Mutating a nanobody against a Streptomyces SCP domain-containing protein

The target was an SCP domain-containing protein from Streptomyces, with this sequence: MLLAFLSCAPPARAGRPASSSPAGGDAVVAGLNQLRAGAGCAAVRLRASLRRAAQGHSSDMAAHRHLTHTGTDGSAPQDRMRTAGYRPVATGEVIEVGPAGADAAVAEWMAGPPHRAILLTCRYTDAGVGRTDSPDGAWWTLDLASRGCRPPSAGNCRTEKRRCACGAGGRRDG

The starting nanobody, numbered sequentially rather than by an antibody scheme, was: DVQLQESGGGLVQAGGSLRLSCAASGSISSFKAVGWWRQAPGKEREFVARITKYGAIYLADSVKGRFTISIDSAENTLALQMNRLKPEDTAVYYCFAVDQRIYWGQGTQVTVSS

Modelled complex:
Amino acid sequence: MLLAFLSCAPPARAGRPASSSPAGGDAVVAGLNQLRAGAGCAAVRLRASLRRAAQGHSSDMAAHRHLTHTGTDGSAPQDRMRTAGYRPVATGEVIEVGPAGADAAVAEWMAGPPHRAILLTCRYTDAGVGRTDSPDGAWWTLDLASRGCRPPSAGNCRTEKRRCACGAGGRRDG
Amino acid sequence: DVQLQESGGGLVQAGGSLRLSCAASGSISSFKAVGWWRQAPGKEREFVARITKYGAIYLADSVKGRFTISIDSAENTLALQMNRLKPEDTAVYYCFAVDQRIYWGQGTQVTVSS
Repeated sequence: MLLAFLSCAPPARAGRPASSSPAGGDAVVAGLNQLRAGAGCAAVRLRASLRRAAQGHSSDMAAHRHLTHTGTDGSAPQDRMRTAGYRPVATGEVIEVGPAGADAAVAEWMAGPPHRAILLTCRYTDAGVGRTDSPDGAWWTLDLASRGCRPPSAGNCRTEKRRCACGAGGRRDG
Repeated sequence: DVQLQESGGGLVQAGGSLRLSCAASGSISSFKAVGWWRQAPGKEREFVARITKYGAIYLADSVKGRFTISIDSAENTLALQMNRLKPEDTAVYYCFAVDQRIYWGQGTQVTVSS
């Protein structure tokens, strides 16, 4: 009997990340950046380090079925960002379980005032998105952050065109 | 540790109405979101309706204009009012609630005869 319905070749094991997708992260950030532009904020940029931090947290939440900002290792969002190689001076994180797509996830965060405030904080410059699918739906993490400036070692700033000024503040809201 | 218990399912003629209720062992208004999914025989679960603690309501396109979701804080229940029922609404309806965890009820059968 040829009842081998190709159960021996599930595509999920073909070297793809566990349901994570750069396209999913692109869609969240594209939707977010439209909303940020409407609020007068600069667009955030996707960062591989923030994606690693956010994806790890989504997988942690899905594996333990626990919707919380604190990782099972006790980590806060900024700890995960630092471990992934991003050194934030400002951070925000929004999480959710259930929405089937990027548009729905962003819409639900925007409907809640605390989450909306995080999404529309203009000082964030960088983002990372995590998604892990489960029987409970998708587990989403959006990490937002900005980096500080590092002073030049010789006290020399080579050009005034750099966004990070020596000894000066970073970007301002508004 | 949160328990959800559905009631109000049954058999109804096409065009009829049913009201489903979901009782929670904790305060239903304290969840981040509560709602309903359904599963027809041989099909995957499908989203029906969701209400957030901030009052935002989401309905599947297939039920918009026919179904209404609401919370009764005094009775501590979630309700789904289902009007103008169609045979394709036949399914087991599951209540869910989200806080730091996601909780599912056991389901209640809705059968719509043509």

All structures and effects on binding described here came from computer predictions of the complex, and none was measured.

The first design carried Arg101Tyr in the nanobody's CDR3, where the arginine lay against His66 in a target loop. The mutation was expected to enhance affinity greatly, and this design became the parent sequence. Tyrosine kept the packing against His66 and added a hydrogen bond to it. An aromatic ring with a polar tip is a reasonable partner for histidine, although that bond alone seems a thin explanation for so large a gain.

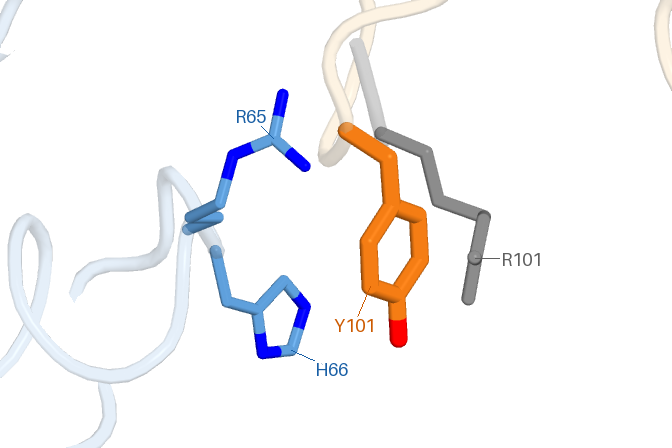
Arg101Tyr beside target Arg65 and His66, with the old binder laid onto the new pose, the old side chain gray, the new one orange and target residues blue. Dashes in these pictures mark polar contacts in a single prediction; the text counts only contacts that most of the models share.

Next door in CDR3, Ile102Met replaced an isoleucine that nestled against the target's Val97, Asp136 and Trp139. This was predicted to be very harmful, and the parent sequence was kept. No reliable binding arrangement emerged. Methionine is also hydrophobic, but it is longer, unbranched and more flexible, so the site probably cared about shape as well as nonpolar character.

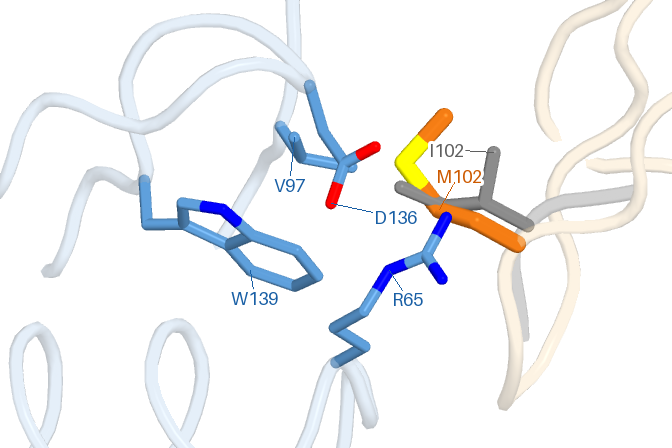
Ile102Met with target Arg65, Val97, Asp136 and Trp139.

In CDR2, Tyr54Ser changed a residue whose ring rested on the target's Gly112, Pro113 and Pro114. A large reduction in affinity was expected, so tyrosine stayed. The mutant could not be placed on the target with confidence. Glycine and proline present surfaces that a flat aromatic ring can cover well, and serine was probably too small and polar to do the same.

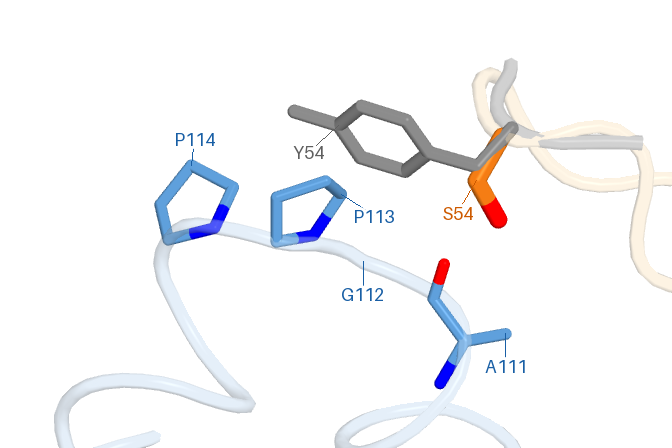
Tyr54Ser laid onto the earlier design's pose, with target Ala111, Gly112, Pro113 and Pro114.

Asp99Glu lengthened an acidic CDR3 side chain that only grazed the target's Leu67. It was predicted to be strongly harmful and was dropped. Glutamate made the same marginal contact, so the interface did not explain the loss. One possibility is that aspartate helped hold CDR3 in shape.

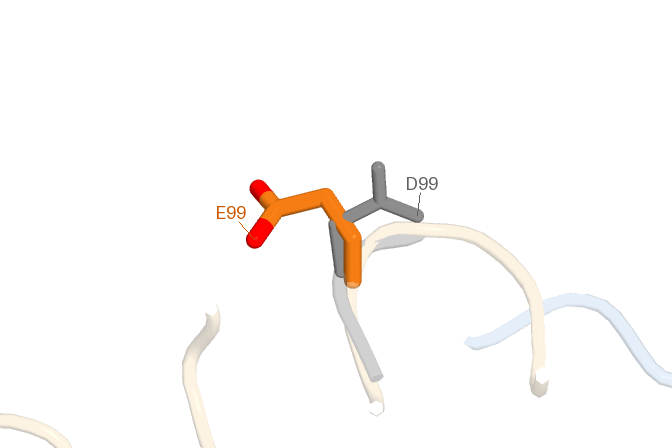
Asp99Glu, with no target residue near enough to be drawn.

Ile102Val shortened by one carbon the CDR3 side chain that met the target's Val97, Asp136 and Trp139. The change was expected to enhance affinity, and it entered the parent sequence alongside Tyr101. Valine reached the same target residues. Like isoleucine, it is hydrophobic and branches close to the backbone, and its smaller size may have let it settle more comfortably into a tight space.

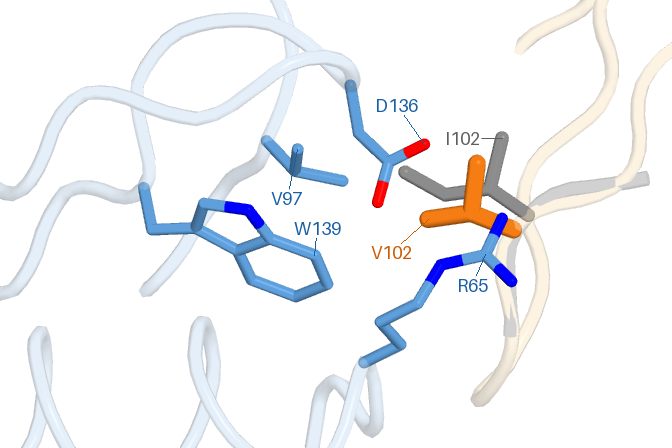
Ile102Val with target Arg65, Val97, Asp136 and Trp139.

The next design combined Tyr58Gln/Gln100Glu. In CDR2, Tyr58 had leaned on the target's Glu108 and hydrogen-bonded to the backbone of Ala107 and Glu108, while Gln100 in CDR3 had made a backbone-to-backbone hydrogen bond with the target's Leu67. The pair was predicted to be helpful, and both mutations joined the parent sequence. Gln58 packed against Ala104 and Glu108 on the target helix and hydrogen-bonded to Glu108, while Glu100 preserved the bond to Leu67. The nanobody also shifted, bringing its Arg50 against target Pro99 and its Tyr54 against target Ala111. Better seating of CDR2 may have produced the gain, but neither mutation could be credited separately.

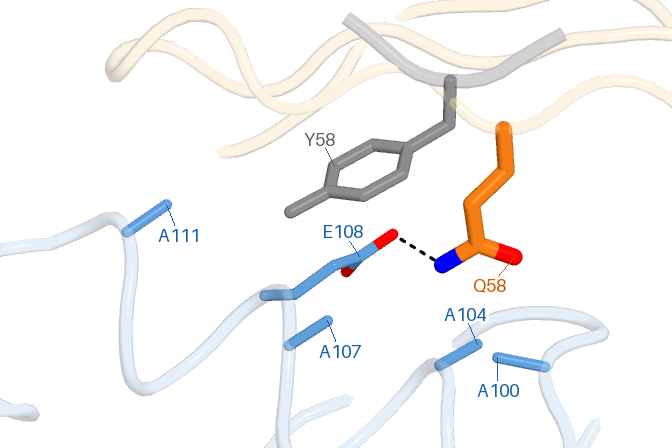
Tyr58Gln with target Ala100, Ala104, Ala107, Glu108 and Ala111.

Val102Asn put an amide where the nanobody's valine touched target Val97, Asp136 and Trp139. The prediction was for a sharp reduction in affinity, and valine was retained. In a shifted pose, asparagine hydrogen-bonded to the backbone of target Arg65 and still met Trp139, but no longer packed against Val97 or Asp136. The nanobody's framework Trp37 gained contact with Asp136. These additions apparently could not repay the loss of snug nonpolar packing.

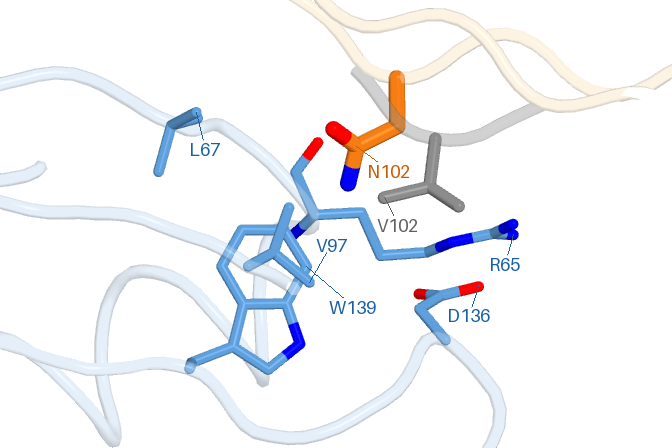
Val102Asn with target Arg65, Leu67, Val97, Asp136 and Trp139.

Gln58Pro/Glu100Ser altered both the glutamine that engaged target Ala104 and Glu108 and the glutamate whose backbone bonded to target Leu67. Together they were predicted to be harmful, and neither was adopted. Pro58 hardly reached Glu108, and the nanobody's Arg50 lost contact with target Pro99. Ser100 kept the Leu67 bond, which requires no particular side chain. Proline cannot donate a hydrogen bond and constrains the backbone, making it the likelier cause, though the two effects were not separated.

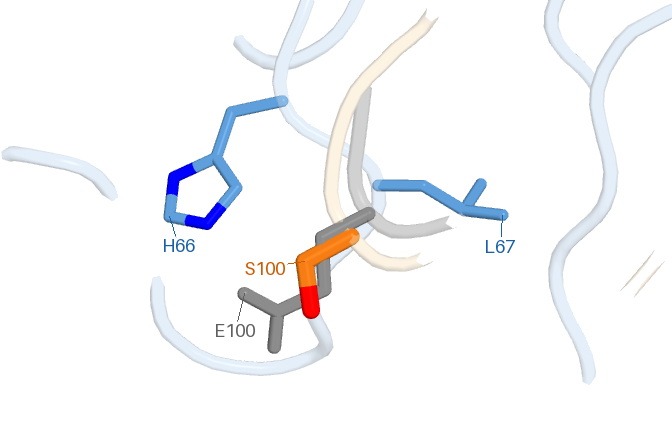
Glu100Ser with target His66 and Leu67.

Ala56Met enlarged a CDR2 residue that had only brushed the target's Ala111. It was predicted to be harmless but offered no clear gain, so the parent sequence stood. Methionine stretched across target Ala107, Glu108 and Ala111. There was evidently room for it, but the cost of ordering a flexible side chain may have offset the added packing.

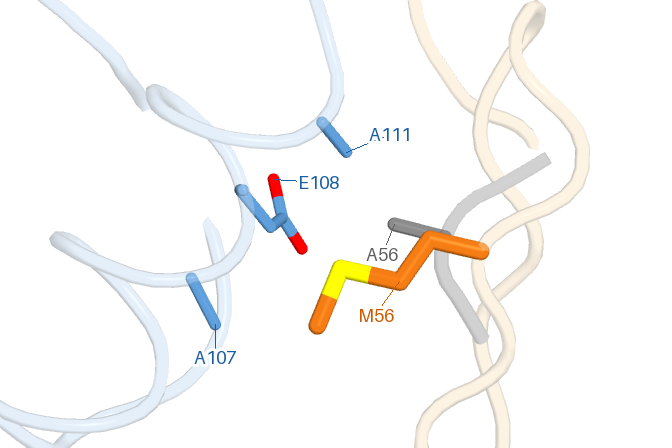
Ala56Met with target Ala107, Glu108 and Ala111.

Arg50Asn/Tyr54Met changed CDR2 in two places. Arg50 had formed salt bridges with the target's Glu96 and Glu108, hydrogen-bonded to the backbone of Val97, and packed against Gly98, Pro99 and Glu108. Tyr54 had covered target Ala111, Gly112 and Pro113. The combination was expected to reduce affinity severely and was discarded. It yielded no trustworthy pose. Asparagine lacks the charge and reach to bridge the glutamates, and methionine lacks a ring, so either mutation or both could have been responsible.

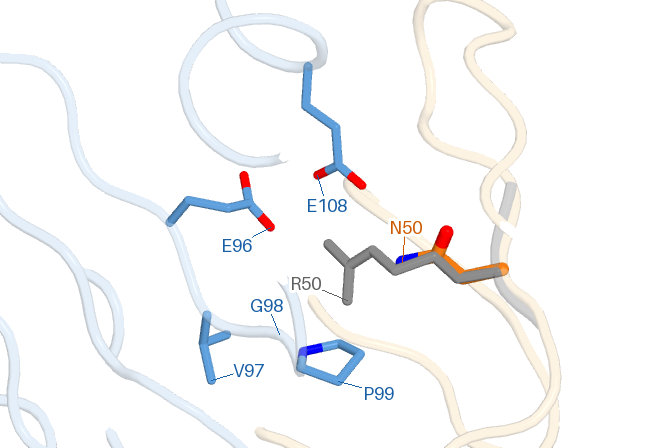
Arg50Asn laid onto the earlier design's pose, with target Glu96, Val97, Gly98, Pro99 and Glu108.

Also in CDR2, Thr52Tyr replaced a small residue lying against the target's Glu108. The predictions marked it as very harmful, and threonine remained. Tyrosine still touched Glu108, and the nanobody's Glu100 gained a hydrogen bond to target His66. However, the nanobody's Arg50 lost its salt bridge with Glu96, its hydrogen bond to the Val97 backbone and its packing against Pro99. The bulky ring probably crowded the arginine out of position, illustrating how a mutation can keep its own contact while spoiling a neighbor's.

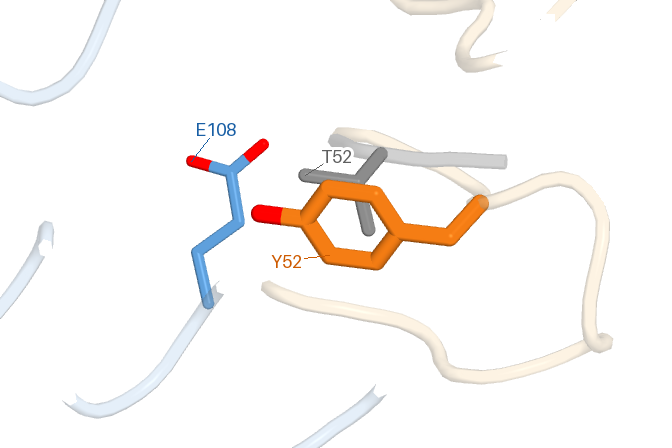
Thr52Tyr with target Glu108.

Tyr54Val/Val102Asn involved both CDR2 and CDR3, where the tyrosine rested on target Ala111, Gly112 and Pro113 and the valine on target Val97, Asp136 and Trp139. Affinity was expected to be greatly reduced, and the parent sequence was unchanged. No dependable complex was obtained. Since Val102Asn had already been predicted to be very harmful alone, this design said little about valine at position 54.

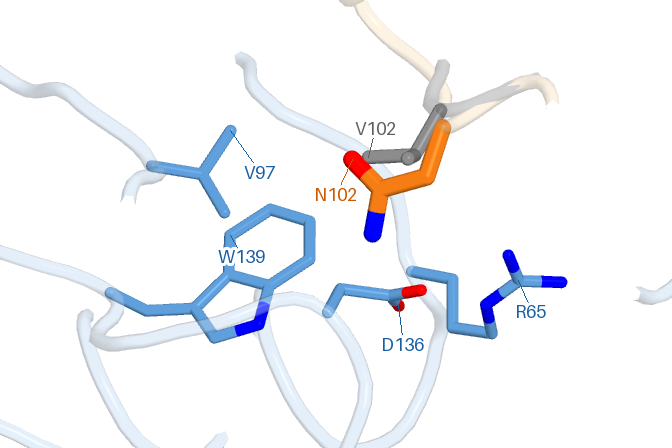
Val102Asn laid onto the earlier design's pose, with target Arg65, Val97, Asp136 and Trp139.

Val102His tried a ring in place of the CDR3 valine that sat against target Val97, Asp136 and Trp139. It was predicted to be harmful and was not kept. Histidine packed against Val97 and Asp136 and used its backbone to hydrogen-bond to target Arg65, but lost Trp139. As the pose moved, the nanobody's Trp37 met Asp136 and its Arg50 left target Pro99. A larger, more polar residue seemed to fit here only by displacing the binder.

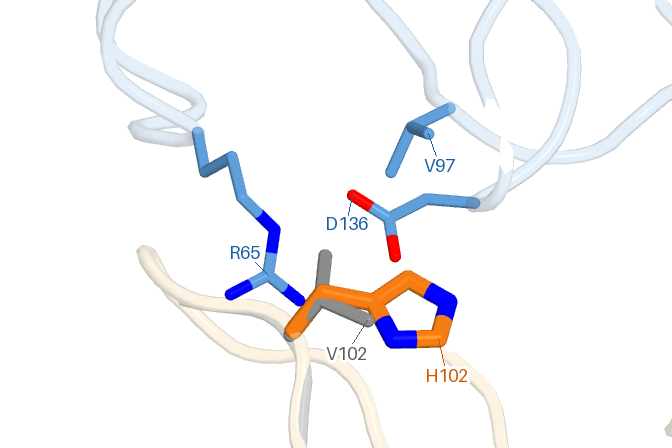
Val102His with target Arg65, Val97 and Asp136, the old binder laid onto the new pose.

Tyr101Arg restored the original CDR3 residue, removing the tyrosine that packed against and hydrogen-bonded to target His66. This reversal was predicted to be harmless, with no advantage either, so tyrosine stayed. Arginine lay against His66 and found a hydrogen bond to the backbone of target His64, which may have compensated. The large benefit first predicted for tyrosine therefore seemed to depend on the surrounding sequence, which had since changed at positions 58, 100 and 102.

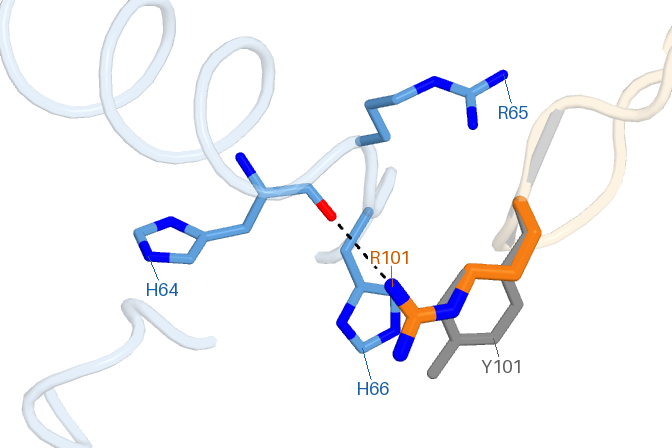
Tyr101Arg with target His64, Arg65 and His66.

At the same position, Tyr101His substituted a smaller ring for the tyrosine bonded to target His66. Affinity was expected to stay about level, and the parent sequence was retained. The pose shifted, and histidine packed against His66 without the hydrogen bond. In this background, covering His66 appeared to be enough.

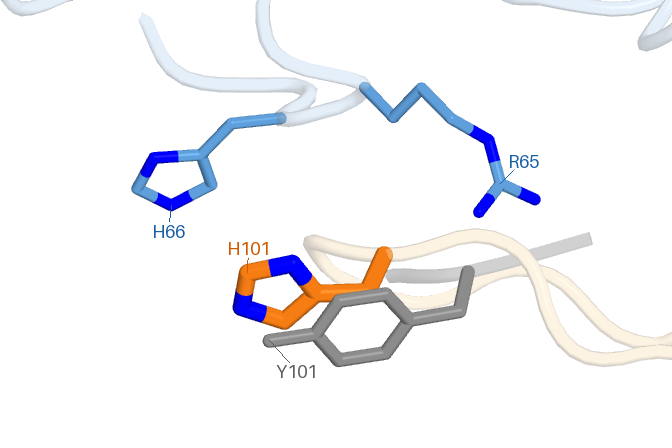
Tyr101His with target Arg65 and His66.

Val98Ala trimmed a CDR3 side chain that packed against the target's Val97. The mutation was predicted to be harmless, though not helpful enough to carry forward. Alanine made only glancing contact with Val97, while a shift in pose brought the nanobody's Val102 against target Arg65. Either the original contact contributed little or the rearrangement made up for it.

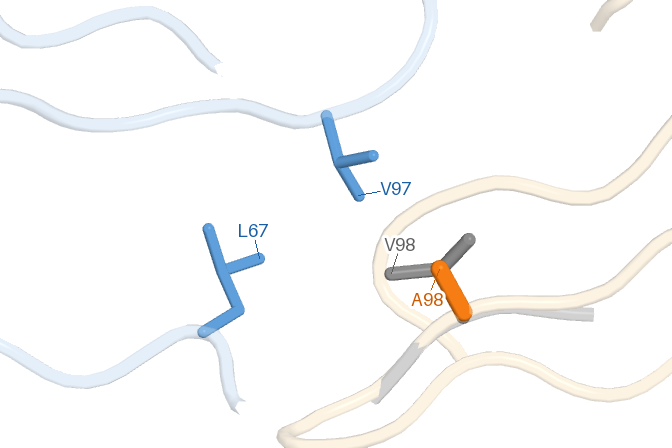
Val98Ala with target Leu67 and Val97.

Tyr54Trp enlarged the CDR2 ring lying over target Ala111, Gly112 and Pro113. Little change in affinity was expected, and tyrosine kept its place. Tryptophan preserved those contacts and extended to Pro114. This suggested that a broad aromatic face mattered more than tyrosine's hydroxyl, and that tyrosine already provided enough surface.

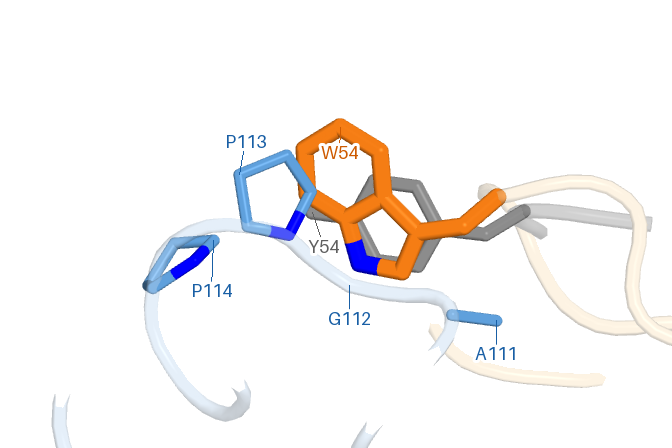
Tyr54Trp with target Ala111, Gly112, Pro113 and Pro114.

Tyr54Lys put a flexible, charged chain in place of the same ring over target Ala111, Gly112 and Pro113. It was predicted to be highly harmful and was rejected. Lysine scarcely contacted Ala111 and Pro113, and the nanobody's Tyr101 lost its hydrogen bond to target His66. As with serine, the probable problem was leaving a largely nonpolar patch without a flat partner.

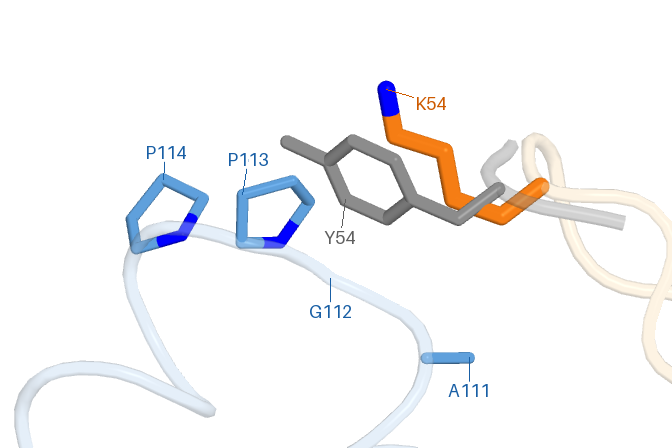
Tyr54Lys with target Ala111, Gly112, Pro113 and Pro114.

The best design overall was thus the parent sequence carrying Tyr58Gln/Gln100Glu/Arg101Tyr/Ile102Val. Its interface was modelled with confidence, and it was expected to have much higher affinity than the starting nanobody.

Its sequence was: DVQLQESGGGLVQAGGSLRLSCAASGSISSFKAVGWWRQAPGKEREFVARITKYGAIQLADSVKGRFTISIDSAENTLALQMNRLKPEDTAVYYCFAVDEYVYWGQGTQVTVSS

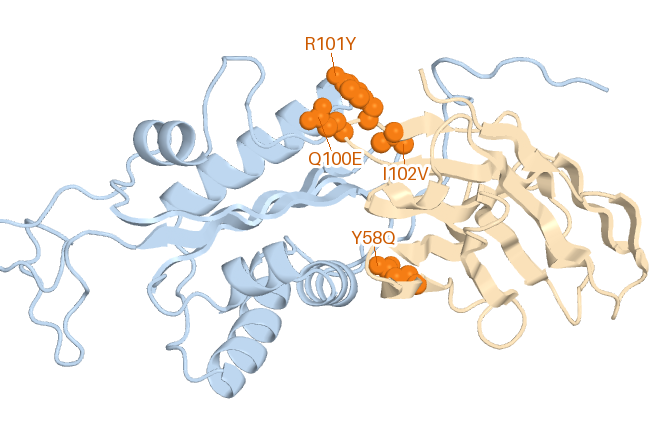
The whole final complex, with the target pale blue, the binder pale orange and the side chains that differ from the start shown as orange spheres.

For this target, the predictions favored an aromatic residue, tyrosine or tryptophan, at binder position 54 to cover target Ala111 through Pro113. They favored a compact, branched hydrophobic residue at binder position 102 against target Val97, Asp136 and Trp139, with valine ahead of isoleucine. The binder's Arg50 appeared central in bridging target Glu96 and Glu108, although it was never mutated alone, and a small Thr52 seemed to give it room. Gln58, which hydrogen-bonded to target Glu108, was favored in combination with Glu100, whose backbone paired with target Leu67. The binder's framework completed the interface, with Trp37 against target Gly137 and Trp104 hydrogen-bonded to target Asp136.

The predictions allowed more freedom elsewhere in the best design, accepting tyrosine, arginine or histidine at binder position 101 against target His66, methionine at 56 and alanine at 98. They argued against serine or lysine at 54, methionine, asparagine or histidine at 102, a bulky ring at 52, glutamate at 99 and, less certainly, proline at 58. Above all, they favored preserving the fit around binder positions 50, 54 and 102 over adding contacts that disturbed it.